The target was the N-terminal domain of a GspE-type protein from Solirubrobacterales, named for a component of the type II secretion system. Its site consisted of helical surfaces and adjoining loops, and the binder was an antibody Fv.

Target sequence: MDDALGIALAANLPYTGLRGFDVDARLWRYVPLQLALKERVVPLTLVADELKVAAAHADPDLSALRTHFPNLRIGVVIAPAAEIDAALARVQGPQDA

Starting Fv: VH: EVQLQQSGAELVKPGASVKLSCTASGFTSKLYELHWVKQRPEQGLEWIGRIDLFDGETKYDPKFQGKATITADTSSNSAYLQLSSLTSEDTAVYYCSRSQVGSPLDYWGQGTLVTVSA VL: DIQMTQSPSSLSASLGGKVTITCKASQDIFGFLAWYQHKPGKGPRLLIHYTDTLQPGIPSRFSGSGSGRDYSFSISNLEPEDIATYYCLQYFFTYTFGGGTKLEIK

In silico complex, binder last:
Amino acid sequence: MDDALGIALAANLPYTGLRGFDVDARLWRYVPLQLALKERVVPLTLVADELKVAAAHADPDLSALRTHFPNLRIGVVIAPAAEIDAALARVQGPQDA
Amino acid sequence: EVQLQQSGAELVKPGASVKLSCTASGFTSKLYELHWVKQRPEQGLEWIGRIDLFDGETKYDPKFQGKATITADTSSNSAYLQLSSLTSEDTAVYYCSRSQVGSPLDYWGQGTLVTVSA
Amino acid sequence: DIQMTQSPSSLSASLGGKVTITCKASQDIFGFLAWYQHKPGKGPRLLIHYTDTLQPGIPSRFSGSGSGRDYSFSISNLEPEDIATYYCLQYFFTYTFGGGTKLEIK
Repeated sequence: MDDALGIALAANLPYTGLRGFDVDARLWRYVPLQLALKERVVPLTLVADELKVAAAHADPDLSALRTHFPNLRIGVVIAPAAEIDAALARVQGPQDA
Repeated sequence: EVQLQQSGAELVKPGASVKLSCTASGFTSKLYELHWVKQRPEQGLEWIGRIDLFDGETKYDPKFQGKATITADTSSNSAYLQLSSLTSEDTAVYYCSRSQVGSPLDYWGQGTLVTVSA
Repeated sequence: DIQMTQSPSSLSASLGGKVTITCKASQDIFGFLAWYQHKPGKGPRLLIHYTDTLQPGIPSRFSGSGSGRDYSFSISNLEPEDIATYYCLQYFFTYTFGGGTKLEIK
């Protein structure tokens, strides 16, 4: 049982798991990797000008995205922190050490 | 381990075109971009543009639109810079560089000198 | 679209001293700023990314700071190998170099 469902319920936000989820590589153009690492978010989908991100916390600071993409709606979906961290590790790889 | 190998120096005439190459090796991730950067003699660095190797999308500094064309060959992990309608202003060293998407230019090639001379 | 103003264009300083170089962006770049060292005959060398994060192997006498539109880079305890031209690079969704600072050491 993961704290993520409790976080989602407390914040009145949707919840998703990320096991087996492949991020569309093109979505990384909307979420710079260094912001994703800092805020612990992963892009999920972009449909009809809504960017959904998976987040470990209910209140990631996405102000840079809102500034650069003023016509883009950004929705937060809570996901298990371990699965967020694993998805970020797959993109970044060990070459940053 | 990460290496960017650039093609050799070019001596070309005004009005011609030239195509420079850059081959990447030693990368473990496929989410990276190759960039081209210009440096005229005694001048600063200028970003020309980049190409995403995962889907071929390009972006250019507006000053180089119409001058520069960046292409890639993903089977050989190579990017190319074509410069058209060469003038003396195009005499420069051209660097190839790498970034992960949304990251700074962390690895650089050795540079390619292009000399435009009548 | 983003313009970078780097100051000063040249510097002369003594061994063991300290210098500071600044870059100002035409808009908020949210910390997406890097610093490079460039010596003749070599490709540029990334020193600092994301405002203040040193690359592996870069001595701690190099430092960066700033936020918003205003960023600074400093070298302390200047050594002869620090003779170079230094550039900032903003990388907030696109890429723009500052005009460069040529550092000489007496």

All structures and outcomes were computational predictions, and none was measured. Numbering runs sequentially along each chain, without an antibody scheme. Each design was made from and compared with the reference, the best design up to that point.

## Design 1

Heavy-chain V101I was paired with light-chain F93V. The original valine lay against target W28, and the phenylalanine among target Y30, P32, H68 and F69. The design was far inferior by the score, and no reliable complex emerged. Removing a ring from that largely aromatic patch was a plausible cause, though the bulkier isoleucine may have contributed.

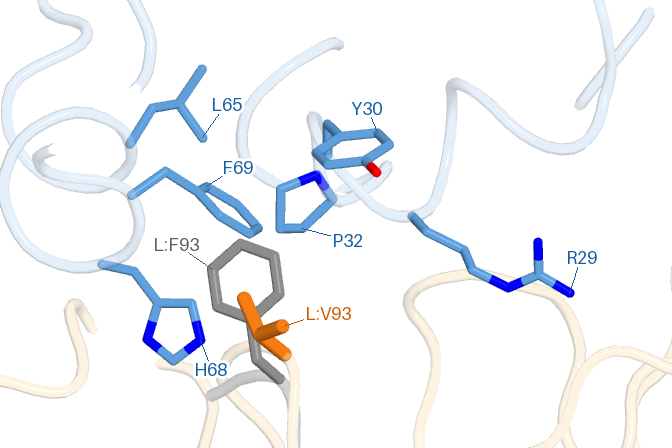
Light-chain F93V near target Y30, P32, H68 and F69, with the old side chain gray, the new orange and target residues blue. The close-ups each come from a single predicted structure, whose polar contacts are dashed; the text follows the consensus of the predictions, so the two can differ.

## Design 2

Heavy-chain F54D replaced a ring resting on target A25, R26 and R29, and light-chain F30L one on target A64 and T67. By the score the pair was greatly inferior, and its placement was uncertain. Aspartate might have complemented the arginines, but charge apparently could not compensate for the two lost rings.

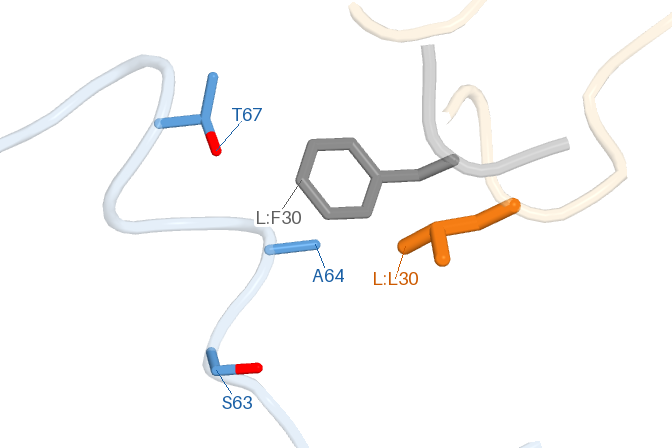
Light-chain F30L beside target S63, A64 and T67.

## Design 3

Heavy-chain G102Q added a side chain where glycine grazed target P32, while light-chain F92L removed a ring from target A64 and H68. The result was markedly inferior. Glutamine reached target R29 and P32, but leucine only brushed A64, and heavy-chain Q100 lost its hydrogen bond to the target Q92 backbone. These losses probably outweighed the added packing.

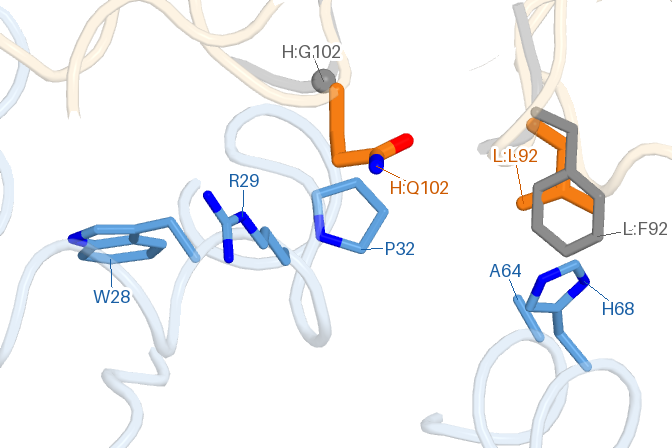
Heavy-chain G102Q and light-chain F92L with target R29, P32, A64 and H68.

## Design 4

In heavy-chain S29K/L31E, the serine had skimmed target V91 and the leucine had covered target A25, W28 and V91. This design scored as inferior. Lysine found no lasting partner and glutamate retained only A25, suggesting that charges suited this nonpolar surface poorly.

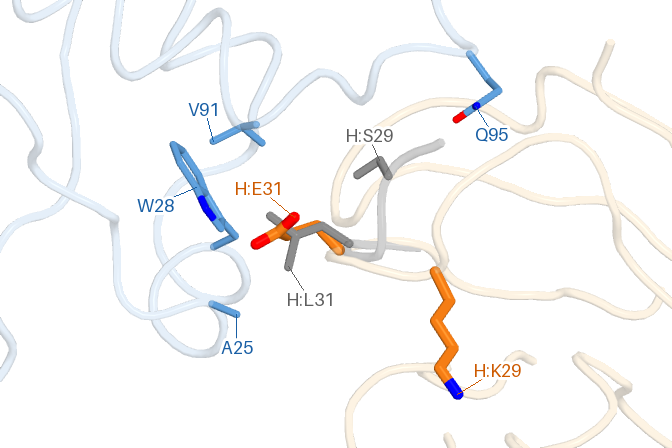
Heavy-chain S29K/L31E near target A25, W28 and V91.

## Design 5

Heavy-chain F54Q and light-chain F30V replaced the rings on target A25, R26 and R29 and on target A64 and T67, respectively. The combination proved far inferior. Glutamine kept only a glancing contact with A25, and valine with A64. Heavy-chain T28 gained hydrogen bonds to target D96, but bonds to target Q34 and Q92 disappeared, as though the Fv had shifted without its aromatic supports.

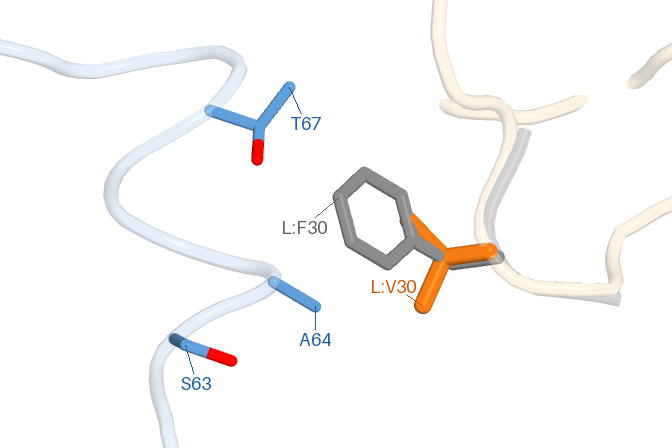
Light-chain F30V beside target S63, A64 and T67.

## Design 6

Heavy-chain E33N/Q100L changed a glutamate with no persistent target contact and the glutamine bonded to the target Q92 backbone. Superior by the score, it became the reference. Leucine settled against target L33 and Q92, so nonpolar packing may have repaid the lost hydrogen bond. Asparagine made no stable contact, although removing the charge could have mattered indirectly.

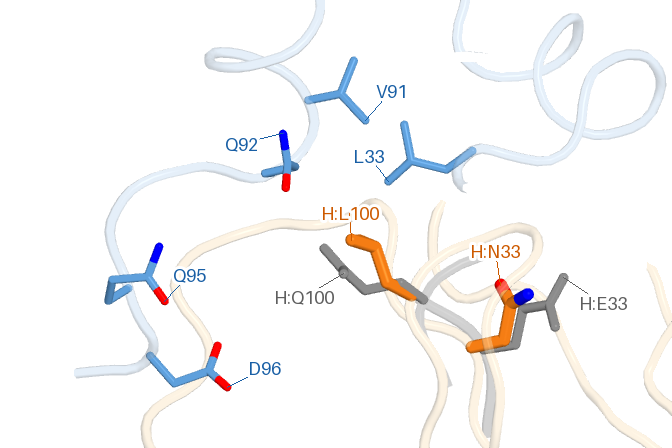
Heavy-chain E33N/Q100L with target L33, V91 and Q92.

## Design 7

Heavy-chain T28I altered a contact with target P94, and light-chain F93M the ring among target Y30, P32, H68 and F69. The design was inferior by a wide margin and could not be placed with confidence. Flexible methionine, like valine earlier, was probably a poor substitute for a flat ring, though neither was tested alone.

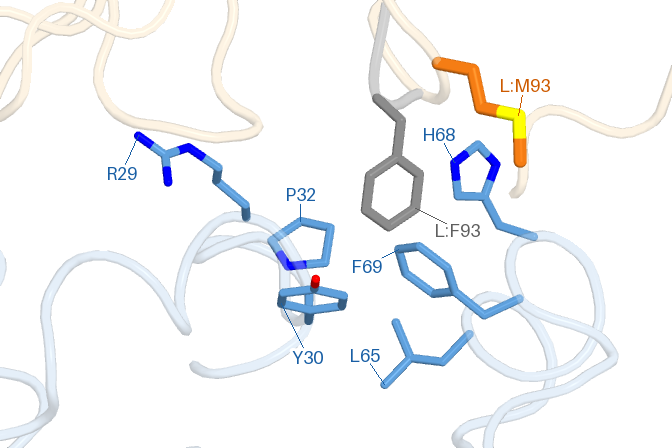
Light-chain F93M, overlaid on the reference pose, near target Y30, P32, H68 and F69.

## Design 8

Heavy-chain F54Q, at target A25, R26 and R29, recurred with light-chain F32S, which removed a ring from target P32. The score placed this design far below the reference. Glutamine scarcely reached A25, and serine held no contact. New hydrogen bonds from heavy-chain V101 and S103 to target L33 and Q34 apparently could not replace the aromatic packing.

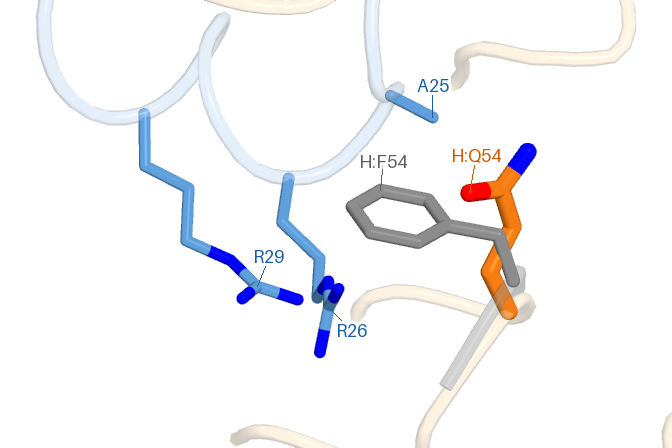
Heavy-chain F54Q beside target A25, R26 and R29.

## Design 9

Heavy-chain P104A accompanied light-chain F92W. The proline had just touched target Q34, and the phenylalanine had lain on target A64 and H68. This pair was superior and was carried forward. Tryptophan spanned target P32 and A64, light-chain F93 gained target L65, and alanine had no steady partner. The larger ring may have bridged two parts of the site, offsetting the loss of the light-chain Y91 hydrogen bond to target Q34.

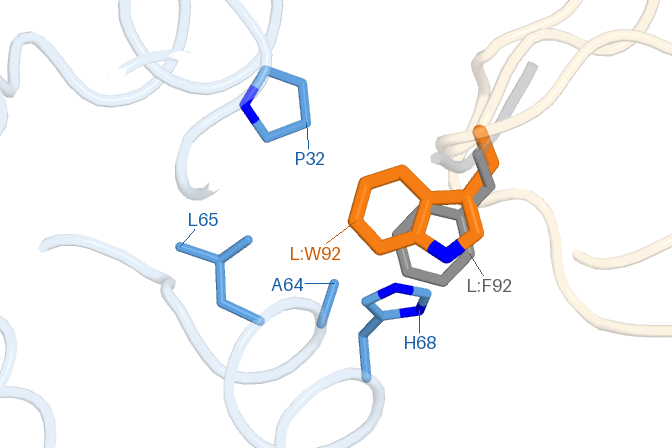
Light-chain F92W among target P32, A64, L65 and H68.

## Design 10

Heavy-chain T28N changed a residue that now met target Q95 and hydrogen-bonded through its backbone to target D96. Light-chain W92N removed the bridge between target P32 and A64. A greatly inferior score followed, with no dependable pose. Small, polar asparagine presumably could not cover the surface that tryptophan had buried.

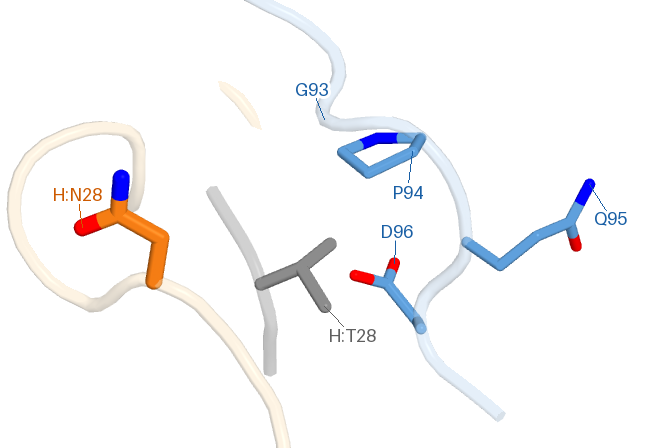
Heavy-chain T28N, overlaid on the reference pose, near target P94, Q95 and D96.

## Design 11

Heavy-chain L100N replaced the leucine on target L33 and Q92, while light-chain W92F reverted the ring on target P32 and A64. The design was inferior by the score. Asparagine only grazed L33, phenylalanine returned to target A64 and H68, and light-chain F93 lost target L65. Reduced nonpolar packing at either position could have been responsible.

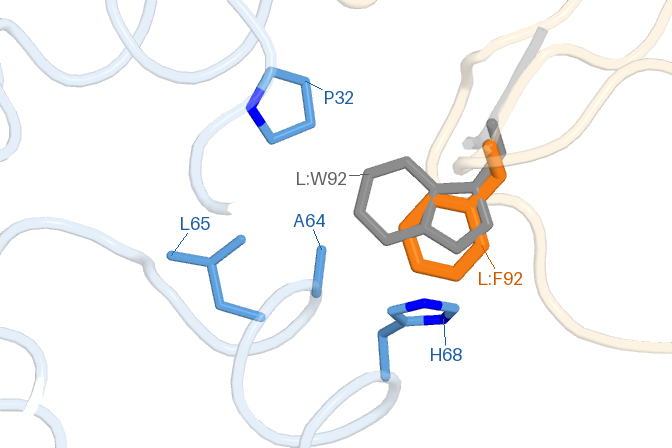
Light-chain W92F among target P32, A64, L65 and H68.

## Design 12

Heavy-chain V101T and light-chain F32Y each introduced a hydroxyl, the first at target W28 and the second at target P32 and Q34. Together they were inferior to the reference. Threonine stayed on W28, while tyrosine kept Q34, left P32 and hydrogen-bonded to the target L35 backbone. That bond may not have covered the cost of taking polar groups out of water.

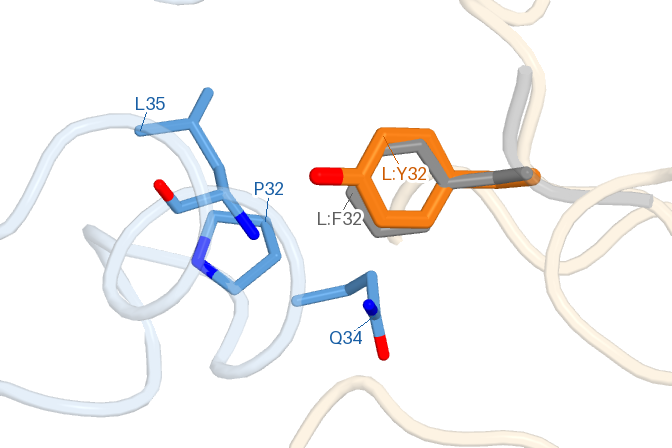
Light-chain F32Y beside target P32, Q34 and L35.

## Design 13

Before heavy-chain F27Y/T28S, the phenylalanine had brushed target D96 and the threonine had engaged target Q95 and D96. The score was essentially unchanged, and the reference stood. Neither new residue kept a stable contact, suggesting that these interactions with the target's tail contributed little.

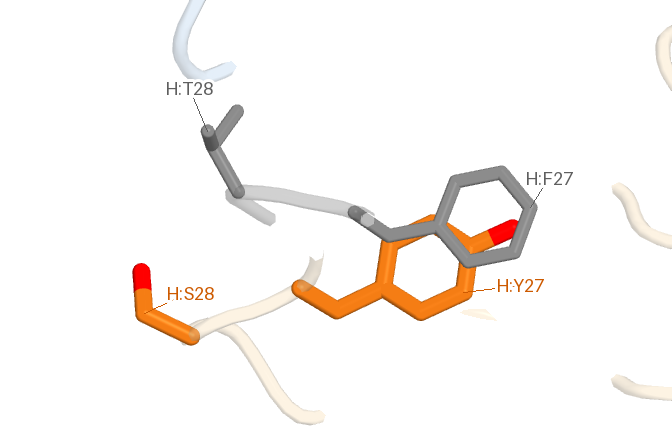
Heavy-chain F27Y/T28S, with the old binder overlaid on the new pose and no target residue near enough to draw.

## Design 14

Heavy-chain E57Y/G102T replaced a glutamate salt-bridged to target R29 and a glycine lightly touching target P32 and L33. The design emerged superior by the score and became the reference. Tyrosine lay against R29, while threonine met P32 and formed a backbone-to-backbone hydrogen bond with L33. Heavy-chain V101 and S103 gained target V91 and L33, respectively. A better-seated CDR-H3 was a likely explanation, though the tyrosine's share could not be separated.

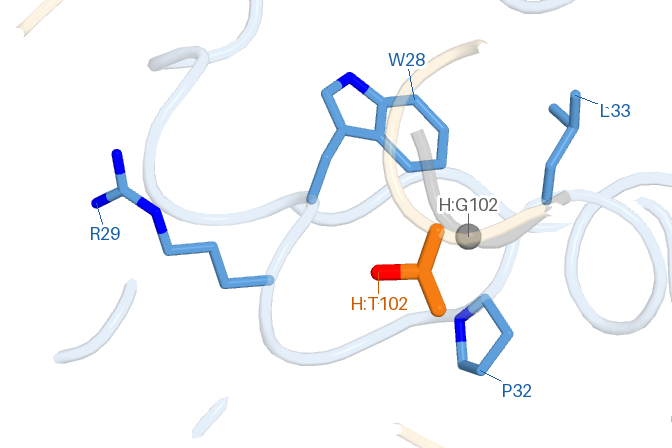
Heavy-chain G102T near target W28, R29, P32 and L33.

## Design 15

Heavy-chain L100M changed the contact with target L33 and Q92, and light-chain F30L the ring on target A64. The outcome was inferior. Methionine merely skimmed target L33 and V91, and although the new leucine retained A64, light-chain W92 lost target H68. Shape seemed to matter as well as hydrophobicity.

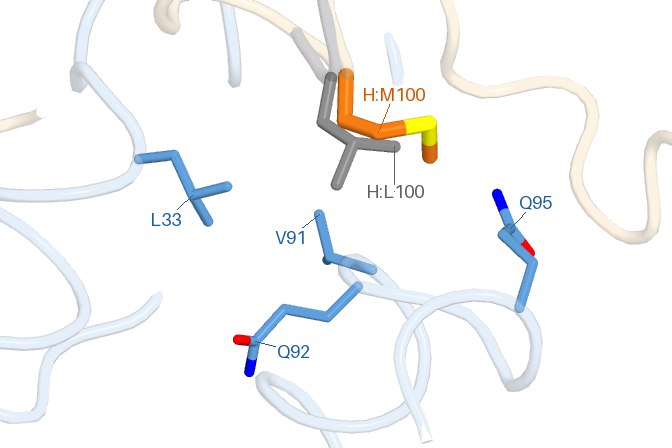
Heavy-chain L100M with target L33, V91 and Q92.

## Design 16

Heavy-chain L31F/F54W enlarged the leucine on target A25 and V91 and the ring on target A25, R26 and R29. It scored about level with the reference and was not retained. Phenylalanine added target W28 and R90, whereas tryptophan kept only A25, so gains and losses may have cancelled.

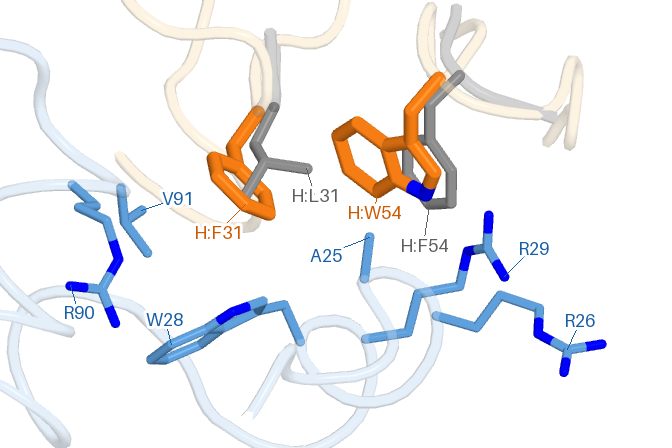
Heavy-chain L31F/F54W with target A25, W28, R29, R90 and V91.

## The resulting interface

Design 14 was the best overall, far superior to the start by the score and with a confidently predicted interface. It carried heavy-chain E33N/E57Y/Q100L/G102T/P104A and light-chain F92W.

Final Fv: VH: EVQLQQSGAELVKPGASVKLSCTASGFTSKLYNLHWVKQRPEQGLEWIGRIDLFDGYTKYDPKFQGKATITADTSSNSAYLQLSSLTSEDTAVYYCSRSLVTSALDYWGQGTLVTVSA VL: DIQMTQSPSSLSASLGGKVTITCKASQDIFGFLAWYQHKPGKGPRLLIHYTDTLQPGIPSRFSGSGSGRDYSFSISNLEPEDIATYYCLQYWFTYTFGGGTKLEIK

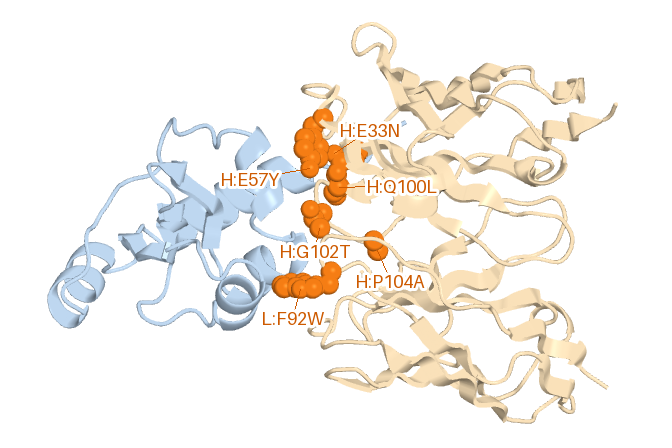
The final complex, with the target pale blue, the binder pale orange and substituted side chains as orange spheres.

Because substitutions came in pairs, preferences at single positions remained inferences. The predictions favored light-chain aromatics: F93 among target Y30, P32, L65, H68 and F69, W92 across target P32, A64 and H68, and F30 and F32 alongside. On the heavy chain they favored an aromatic at 54, nonpolar residues at 31 and 101, leucine at 100, and T102 together with Y57. Heavy-chain D52 and D55 formed salt bridges with target R29 but were never varied.

The predictions disfavored exchanging these rings for smaller, flexible or polar side chains, and placing charged or polar groups against target W28 and V91. Added hydrogen bonds did not appear to compensate for lost packing.